Biochemist: The target is the molybdopterin synthase sulfur carrier subunit from the Bacteroidota/Chlorobiota group. Its site mixes exposed hydrophobic side chains with charges of both signs, so a binder has to cover greasy surface without stranding a charge. We start from a 94-residue minibinder.

Target: MISVNVKFFGPLRDAVKQDELTLDLPDVSTGEEAFGRLVALSPDLKKWRPSVRLAVNLEYVQFSHSLKSGDELSFIPPVSGG

Starting binder: PLLEVIRKELRKAYEISENGKRLDDFLTLFAIRIKASVKENPELAKEFEKLLRKNGMSGLKAILARIVEENPNASAEEIIDKAVEEFRKLLESQ

Backbone model:
């Protein structure tokens, strides 16, 4: 198990109704698996997957990026209020 | 050109943060965005490193936080203009 901290911004925060949370994930997990787990908790997130970007420890990464315990994940919505 | 990139990224971060209502969002998003934007241009990256040299990213965030907190009724453009001016002063003090 690894434990990661997740931060939400803009409409994603509204969808989960939280600023942040902690996820426990299998030892071999990616950003895609983290987002899937979040969708299970808050289904309204699913529609954002195509437009959201992932940052890990303040650096943009692809959703295929492997996670480590203690990572900080930020899911960043697109600009312009859409 | 660095200050122009900074202005653009500040504006985008400010918009996503509900025009600064979510101060932590503004600060975090700017840090992420500006690092990514300057990475593509070695000259911009070097100049941004000068900006970070005395204060680090945390110092730049502190400046932004102060501007937002001291100007609760300012427009987005007023906040961005003030921020760019402060960063210009830091670059000139090198």
């Amino acid at each position: 198990m690894i434990s990661v901290n997740v931060k939400f911004f803009g409409p994603l925060r509204d969808a989960v109704k939280q600023d942040e949370l902690t996820l426990d994930l299998p030892d071999v997990s990616t950003g895609e698996e983290a987002f899937g787990r979040l969708v299970a908790l808050s289904p309204d997130l699913k529609k954002w997957r195509p437009s959201v970007r992932l940052a890990v420890n303040l650096e943009y990464v692809q959703f295929s990026h492997s996670l480590k315990s203690g990572d900080e994940l930020s899911f960043i919505p697109p600009v312009s209020g859409g | 050109p660095l200050l122009e990139v900074i202005r653009k990224e500040l504006r985008k971060a400010y918009e996503i943060s509900e025009n600064g209502k979510r101060l932590d969002d503004f600060l975090t998003l700017f840090a992420i965005r500006i690092k990514a934007s300057v990475k593509e241009n070695p000259e911009l990256a070097k100049e941004f490193e000068k900006l970070l040299r005395k204060n680090g990213m945390s110092g730049l965030k502190a400046i932004l936080a102060r501007i937002v907190e001291e100007n609760p009724n300012a427009s987005a453009e007023e906040i961005i203009d003030k921020a760019v001016e402060e960063f210009r002063k830091l670059l000139e003090s090198q």

Structural biologist: Every structure and binding outcome here is computed, not measured. The binder's first helix lies along target P77 and V79, while its second crosses F9, A55, L58, Y60 and I76. Binder D25 pairs with target R13, and binder K35 with target E59.

Biochemist: How would you characterise the predicted outcome of A31E?

Structural biologist: Improved binding. In the second helix, A31 has no steady target contact, whereas glutamate just reaches target L58, and binder E15 now rests against target S80. These small changes don't clearly explain the gain, but this candidate becomes the best design so far.

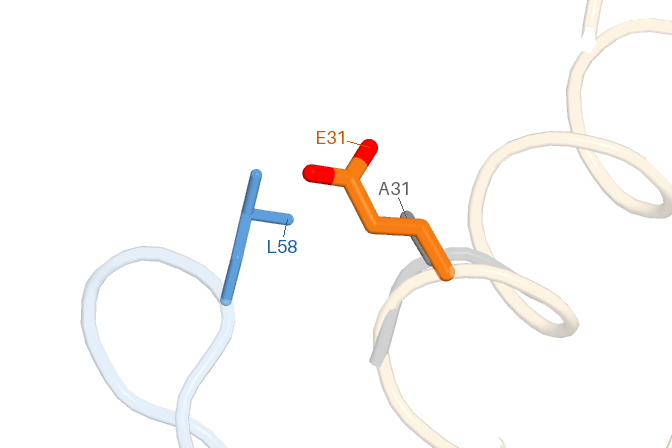
A31E beside target L58, with the old side chain gray, the new one orange and target residues blue. Each close-up shows one of several predicted models, with close polar atoms joined by dashes; the text follows the consensus of the predictions, so the two can differ.

Biochemist: Where does E31I rank against that?

Structural biologist: About level in predicted binding. Isoleucine loses the touch on target L58 and E15 no longer leans on target S80, while binder K35 forms its salt bridge with target E59. A negative charge at 31 seems dispensable, but E31 stays.

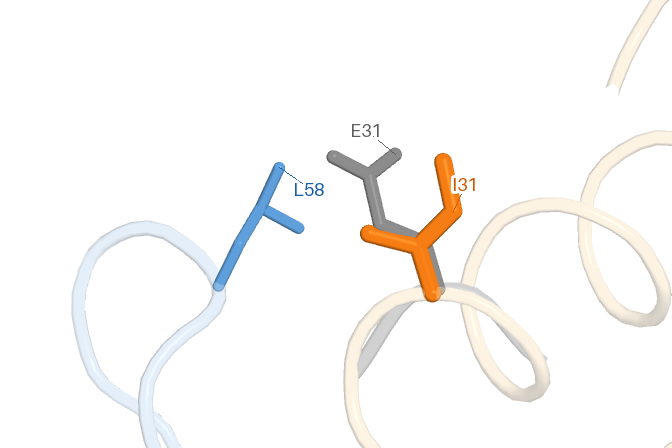
E31I with target L58.

Biochemist: Before I order E15Q, R22Q and D25A together, do they hurt?

Structural biologist: Yes, predicted binding suffers badly, and the binder can't be placed with confidence. The candidate removes E15, which hydrogen-bonds to target S80, along with loop residue R22 and second-helix D25, which form salt bridges with target D19 and R13, respectively. Losing that charge pairing is a plausible cause, though no single substitution can be blamed.

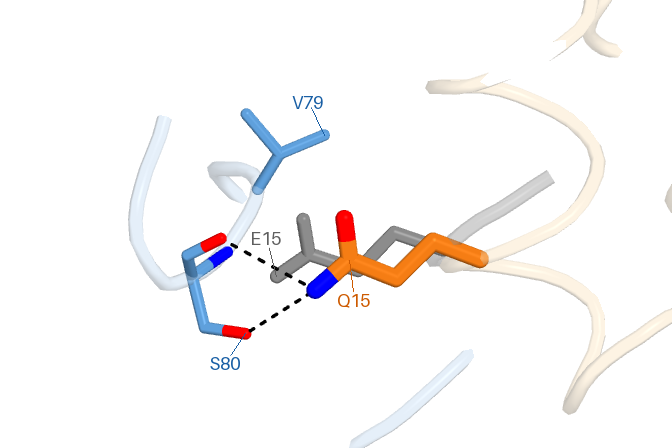
E15Q with target V79 and S80.

Biochemist: Is binding impaired by D25Q alone?

Structural biologist: Yes, it is predicted to weaken. Glutamine still lies against target F9 and adds a hydrogen bond to the backbone of F8, but the salt bridge to R13 goes. A neutral amide seems a poor replacement for a carboxylate beside that arginine.

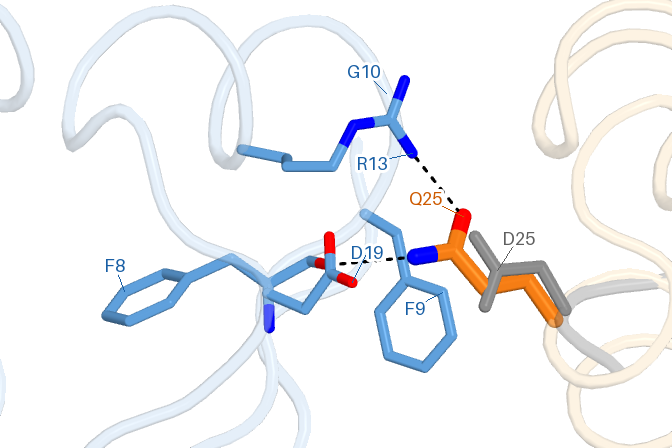
D25Q with target F8, F9 and R13.

Biochemist: Should L29F be avoided?

Structural biologist: Yes, computed binding drops. Leucine, in the second helix, sits against target F9 and I76, while phenylalanine contacts I76 and V79. Binder I16 also loses target V79, and E15 loses some of its hold on S80. The larger ring may be crowding the first helix away.

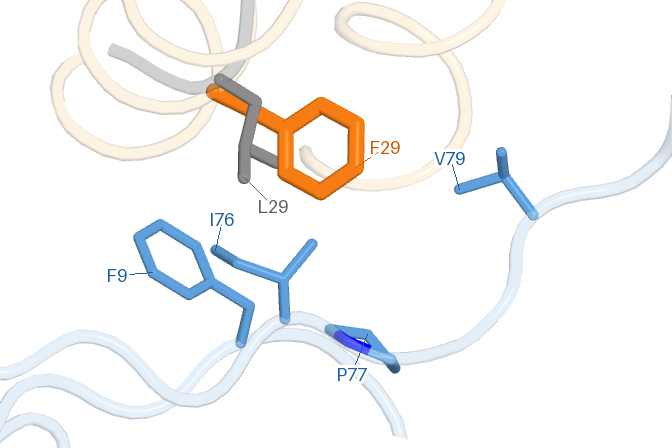
L29F with target F9, I76 and V79.

Biochemist: What do you expect from E15L, I16L and R33F together?

Structural biologist: Improved binding, by prediction. In the first helix, L15 gives up the hydrogen bonds to target S80 and only grazes it and V79, while L16 keeps isoleucine's contacts with P77 and V79. In the second, R33 hardly reaches target Y60, but F33 nestles against Y60 and I76. Better hydrophobic coverage may help, though the credit belongs to the group. All three carry forward.

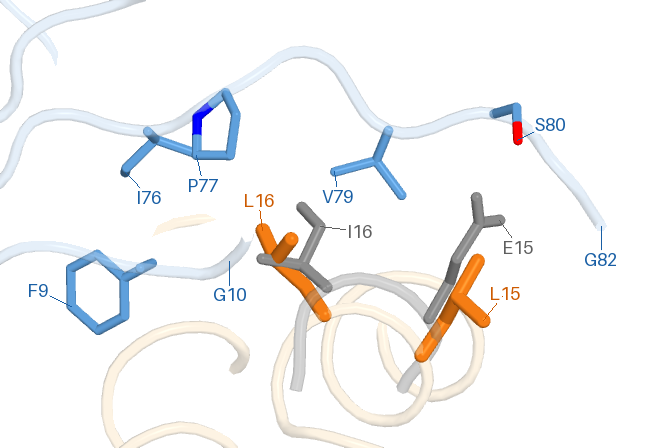
I16L and E15L with target P77, V79 and S80.

Biochemist: How does A36G compare with the best design so far?

Structural biologist: It ranks higher in predicted binding and is kept. Alanine rests on target Y60 and glycine hardly does, but binder K35 regains its salt bridge to target E59. Glycine usually costs helix stability, yet removing the methyl may let the second helix settle more favorably here.

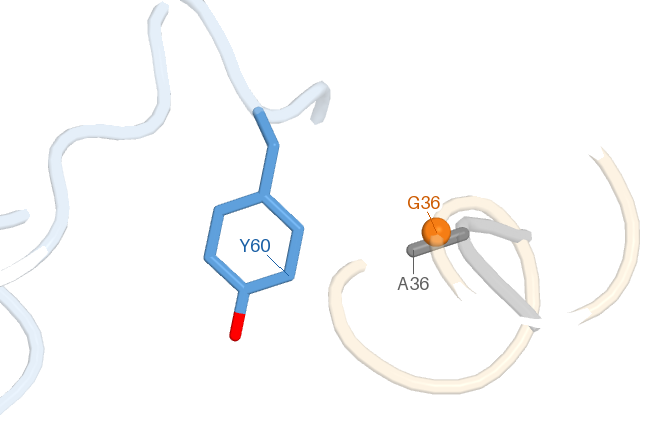
A36G with target Y60.

Biochemist: Would combining E18Y, L29F and F33L hurt?

Structural biologist: Yes, predicted binding falls sharply, with no reliable arrangement for the complex. The candidate replaces loop residue E18, which pairs with target R13, as well as L29 against F9 and F33 against Y60 and I76. L29F is unfavorable alone in an earlier background, so it may contribute, but the shares can't be separated.

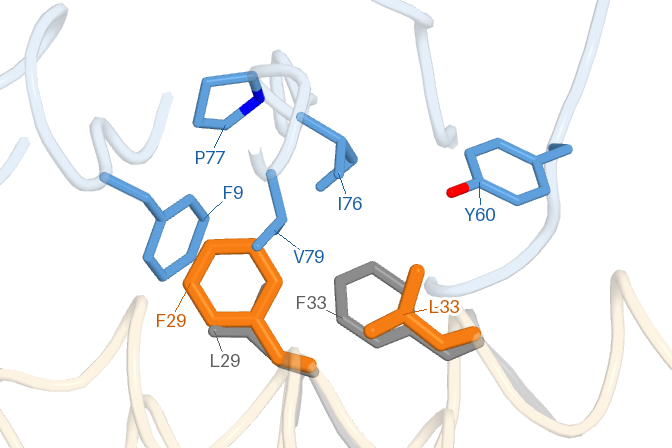
L29F and F33L with target F9, Y60 and I76.

Biochemist: Is binding impaired by K35E?

Structural biologist: Yes, severely, in the prediction. Lysine on the second helix pairs with target E59, whereas glutamate finds no steady partner. The reversal presumably turns attraction into repulsion, so K35 stays.

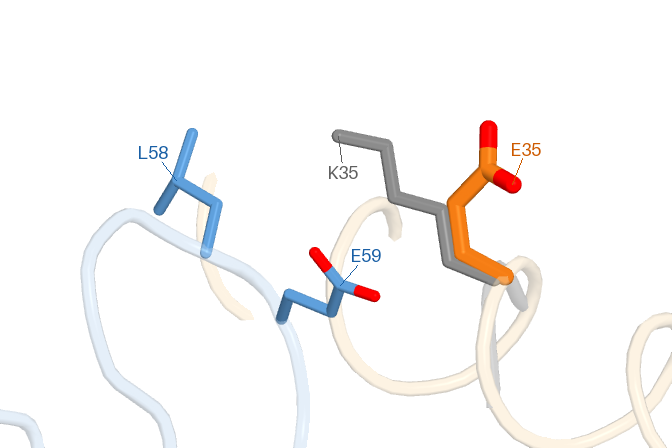
K35E with target L58 and E59.

Biochemist: Should I avoid K12A with R22K and L29V?

Structural biologist: Yes, modelled binding drops. K12, in the first helix, lies along target V79 and G82, while alanine only brushes V79. K22 remains near the like charge of target R13 but loses arginine's packing there and its salt bridge to D19. V29 still contacts target F9. The losses at 12 and 22 are likely suspects, although neither is isolated.

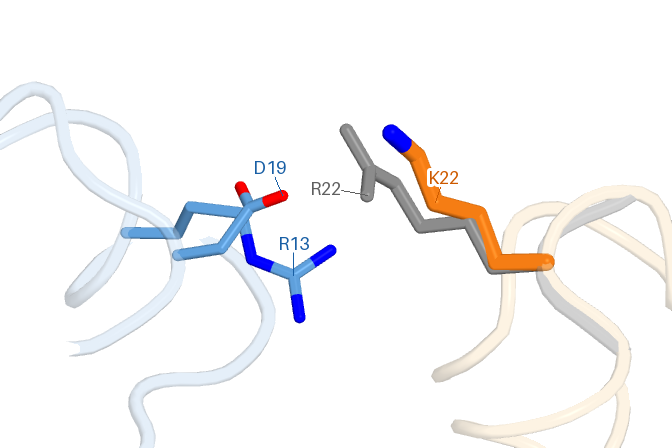
R22K with target R13 and D19.

Biochemist: What is the predicted outcome of I32R?

Structural biologist: Greatly impaired binding, and no trustworthy placement of the binder. From the second helix, I32 sits against target A55, L58 and Y60. That hydrophobic patch probably has trouble accommodating a long, charged side chain.

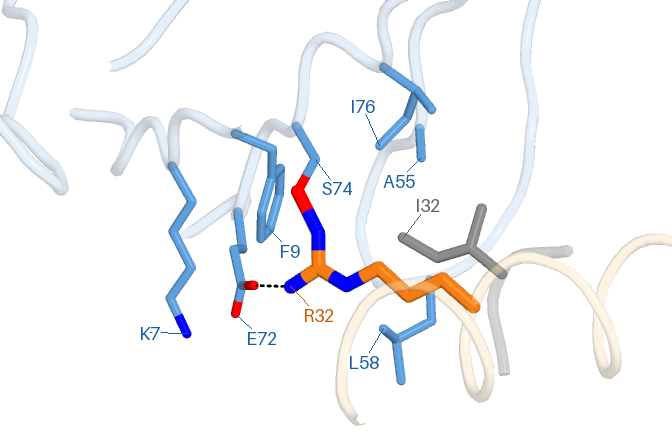
I32R with target A55, L58 and I76.

Biochemist: Where does L15V rank?

Structural biologist: Level with the best design so far, as predicted. Leucine only skims target V79, and valine makes no steady contact. Such a marginal touch appears to contribute little, and L15 remains.

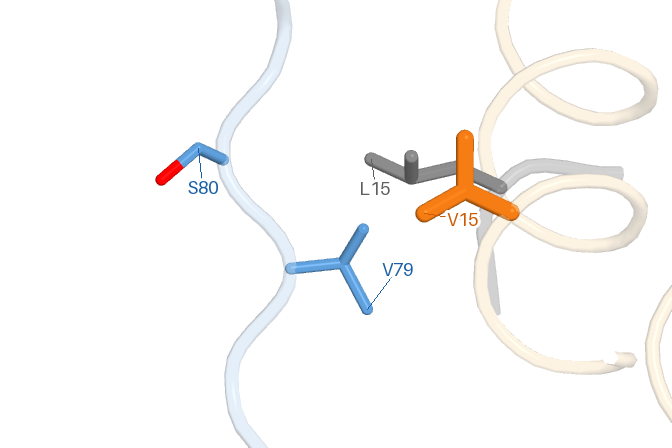
L15V with target V79 and S80.

Biochemist: If I order E18D, does binding suffer?

Structural biologist: No, it is predicted to be essentially neutral. The shorter aspartate loses the salt bridge to target R13, while binder K8 picks up a contact with target G82. This bridge looks optional, perhaps because D25 also pairs with R13. E18 is retained.

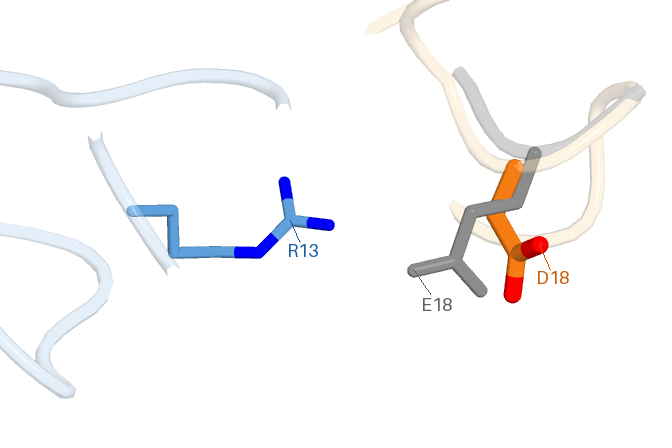
E18D with target R13.

Biochemist: Do R22I, T28Y and K61W together impair binding?

Structural biologist: Yes, by prediction. T28, in the second helix, only brushes target F9 and L58, whereas tyrosine packs against those, K7 and E72, and hydrogen-bonds to E72 and S74. However, I22 loses the bridge to target D19 and most contact with R13. W61, in the fourth helix, loses lysine's light touch on target L58, and binder K35 parts from target E59. The lost salt bridges may outweigh the new contacts, so tyrosine's own value stays unknown.

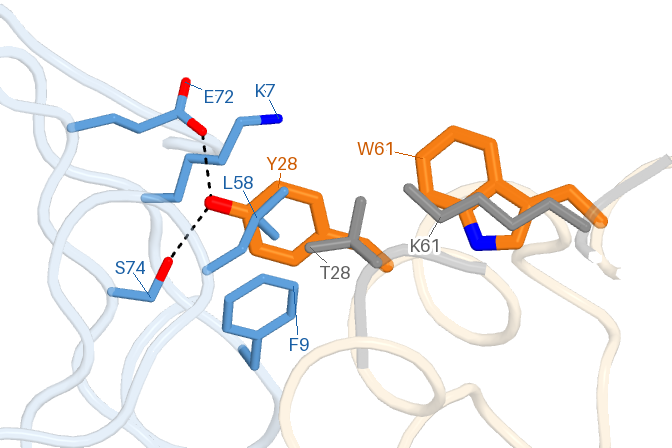
T28Y and K61W with target K7, F9, L58, E72 and S74.

Biochemist: Is D25Y one to avoid?

Structural biologist: Yes, expected binding drops. Tyrosine keeps the contact with target F9 but cannot form the salt bridge to R13, and binder R22 stops packing against that arginine. A new hydrogen bond from binder K35 to the target L58 backbone doesn't make up for it. As with glutamine, the missing charge is the likely cause.

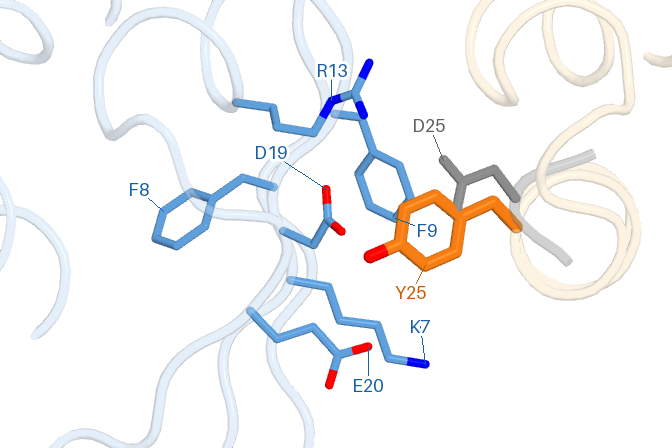
D25Y with target F9, R13 and D19.

Biochemist: How would you characterise I32F?

Structural biologist: Much weaker predicted binding, with the binder's position left uncertain. Phenylalanine is hydrophobic, yet it doesn't stand in for isoleucine against target A55, L58 and Y60. Taken with the arginine result, that suggests size and shape matter here.

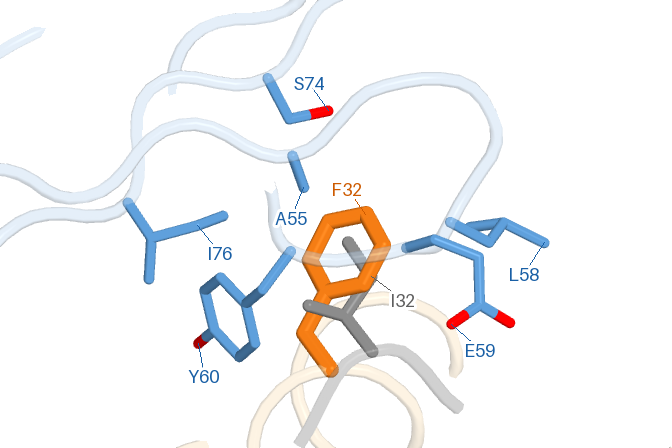
I32F with target A55, L58 and Y60.

Biochemist: How does F33I rank against the best design so far?

Structural biologist: About even in computed binding. Isoleucine gives up target I76 and only grazes Y60, but binder L29 and I32 take up contact with I76, and K35 hydrogen-bonds to the target L58 backbone. The neighbors appear to compensate, so the ring isn't essential. F33 stays.

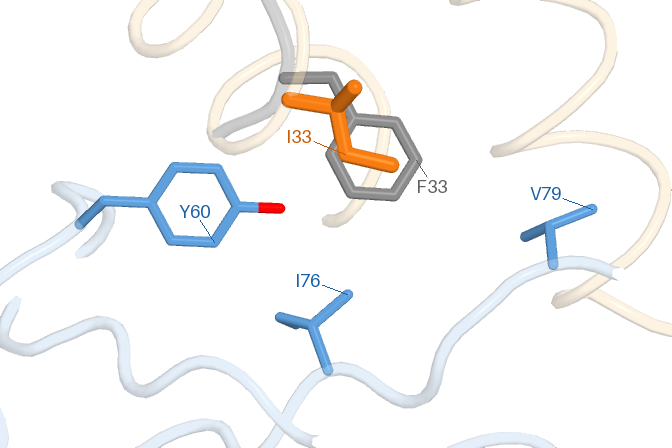
F33I with target Y60 and I76.

Biochemist: Does going back with E31A hurt?

Structural biologist: Yes, predicted binding suffers. Glutamate now rests on target L58, while alanine hardly reaches it, and the bridge from binder K35 to target E59 disappears. Since isoleucine is tolerated earlier without steady contact, neither charge nor L58 packing fully explains this. A side chain larger than alanine may help indirectly.

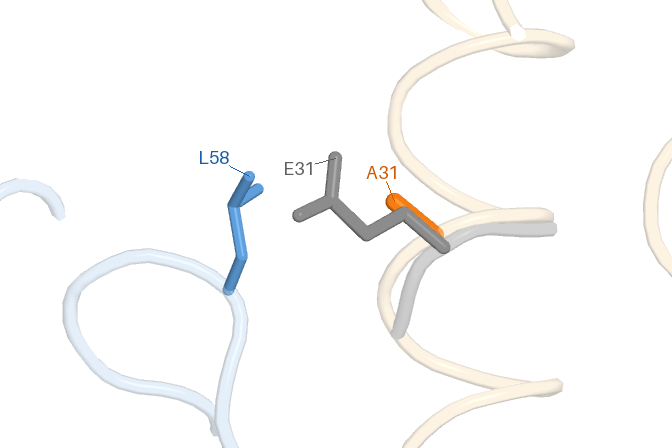
E31A with target L58.

Biochemist: Is binding impaired by R22M?

Structural biologist: Yes, the prediction is weaker. Methionine removes the like charge beside target R13, but it makes only glancing contact with R13 and D19, and the salt bridge is gone. Arginine's packing and pairing seem to outweigh any repulsion, which also fits the candidates carrying glutamine, lysine or isoleucine here.

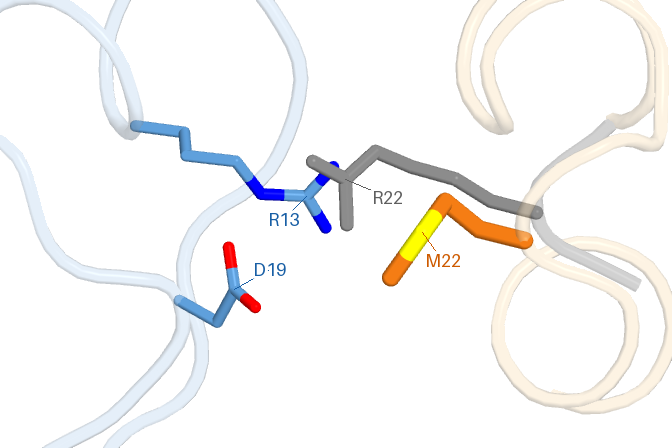
R22M with target R13 and D19.

Biochemist: Which design is best overall?

Structural biologist: The one carrying E15L, I16L, A31E, R33F and A36G. It is predicted to bind far better than the start, with a confidently modelled interface.

Final binder: PLLEVIRKELRKAYLLSENGKRLDDFLTLFEIFIKGSVKENPELAKEFEKLLRKNGMSGLKAILARIVEENPNASAEEIIDKAVEEFRKLLESQ

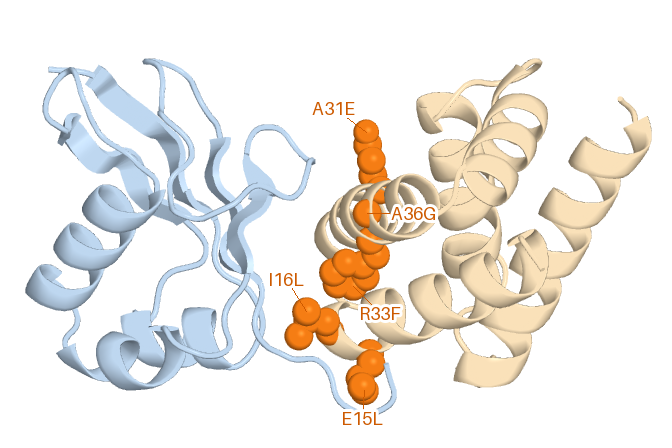
The final complex, with the target pale blue, the binder pale orange and the side chains that differ from the start as orange spheres.

Biochemist: So what does this target want from a binder?

Structural biologist: The predictions favor a closely fitted hydrophobic core with matched charges around it. In the core, they favor isoleucine at binder 32 against target A55, L58 and Y60, and leucine at 29 against F9. Phenylalanine or isoleucine serves at 33, near target Y60. L16 and K12 cover the target around V79, though neither is tested alone.

Around that core, they favor aspartate at binder 25 for target R13, arginine at 22 for D19, and lysine at 35 for E59. Glycine is preferred to alanine at 36, and glutamate to alanine at 31, while 15 and 18 tolerate conservative substitutions. They disfavor phenylalanine at 29 or 32, arginine at 32, an acid at 35, and neutral replacements at 22 or 25, even when new contacts appear in exchange.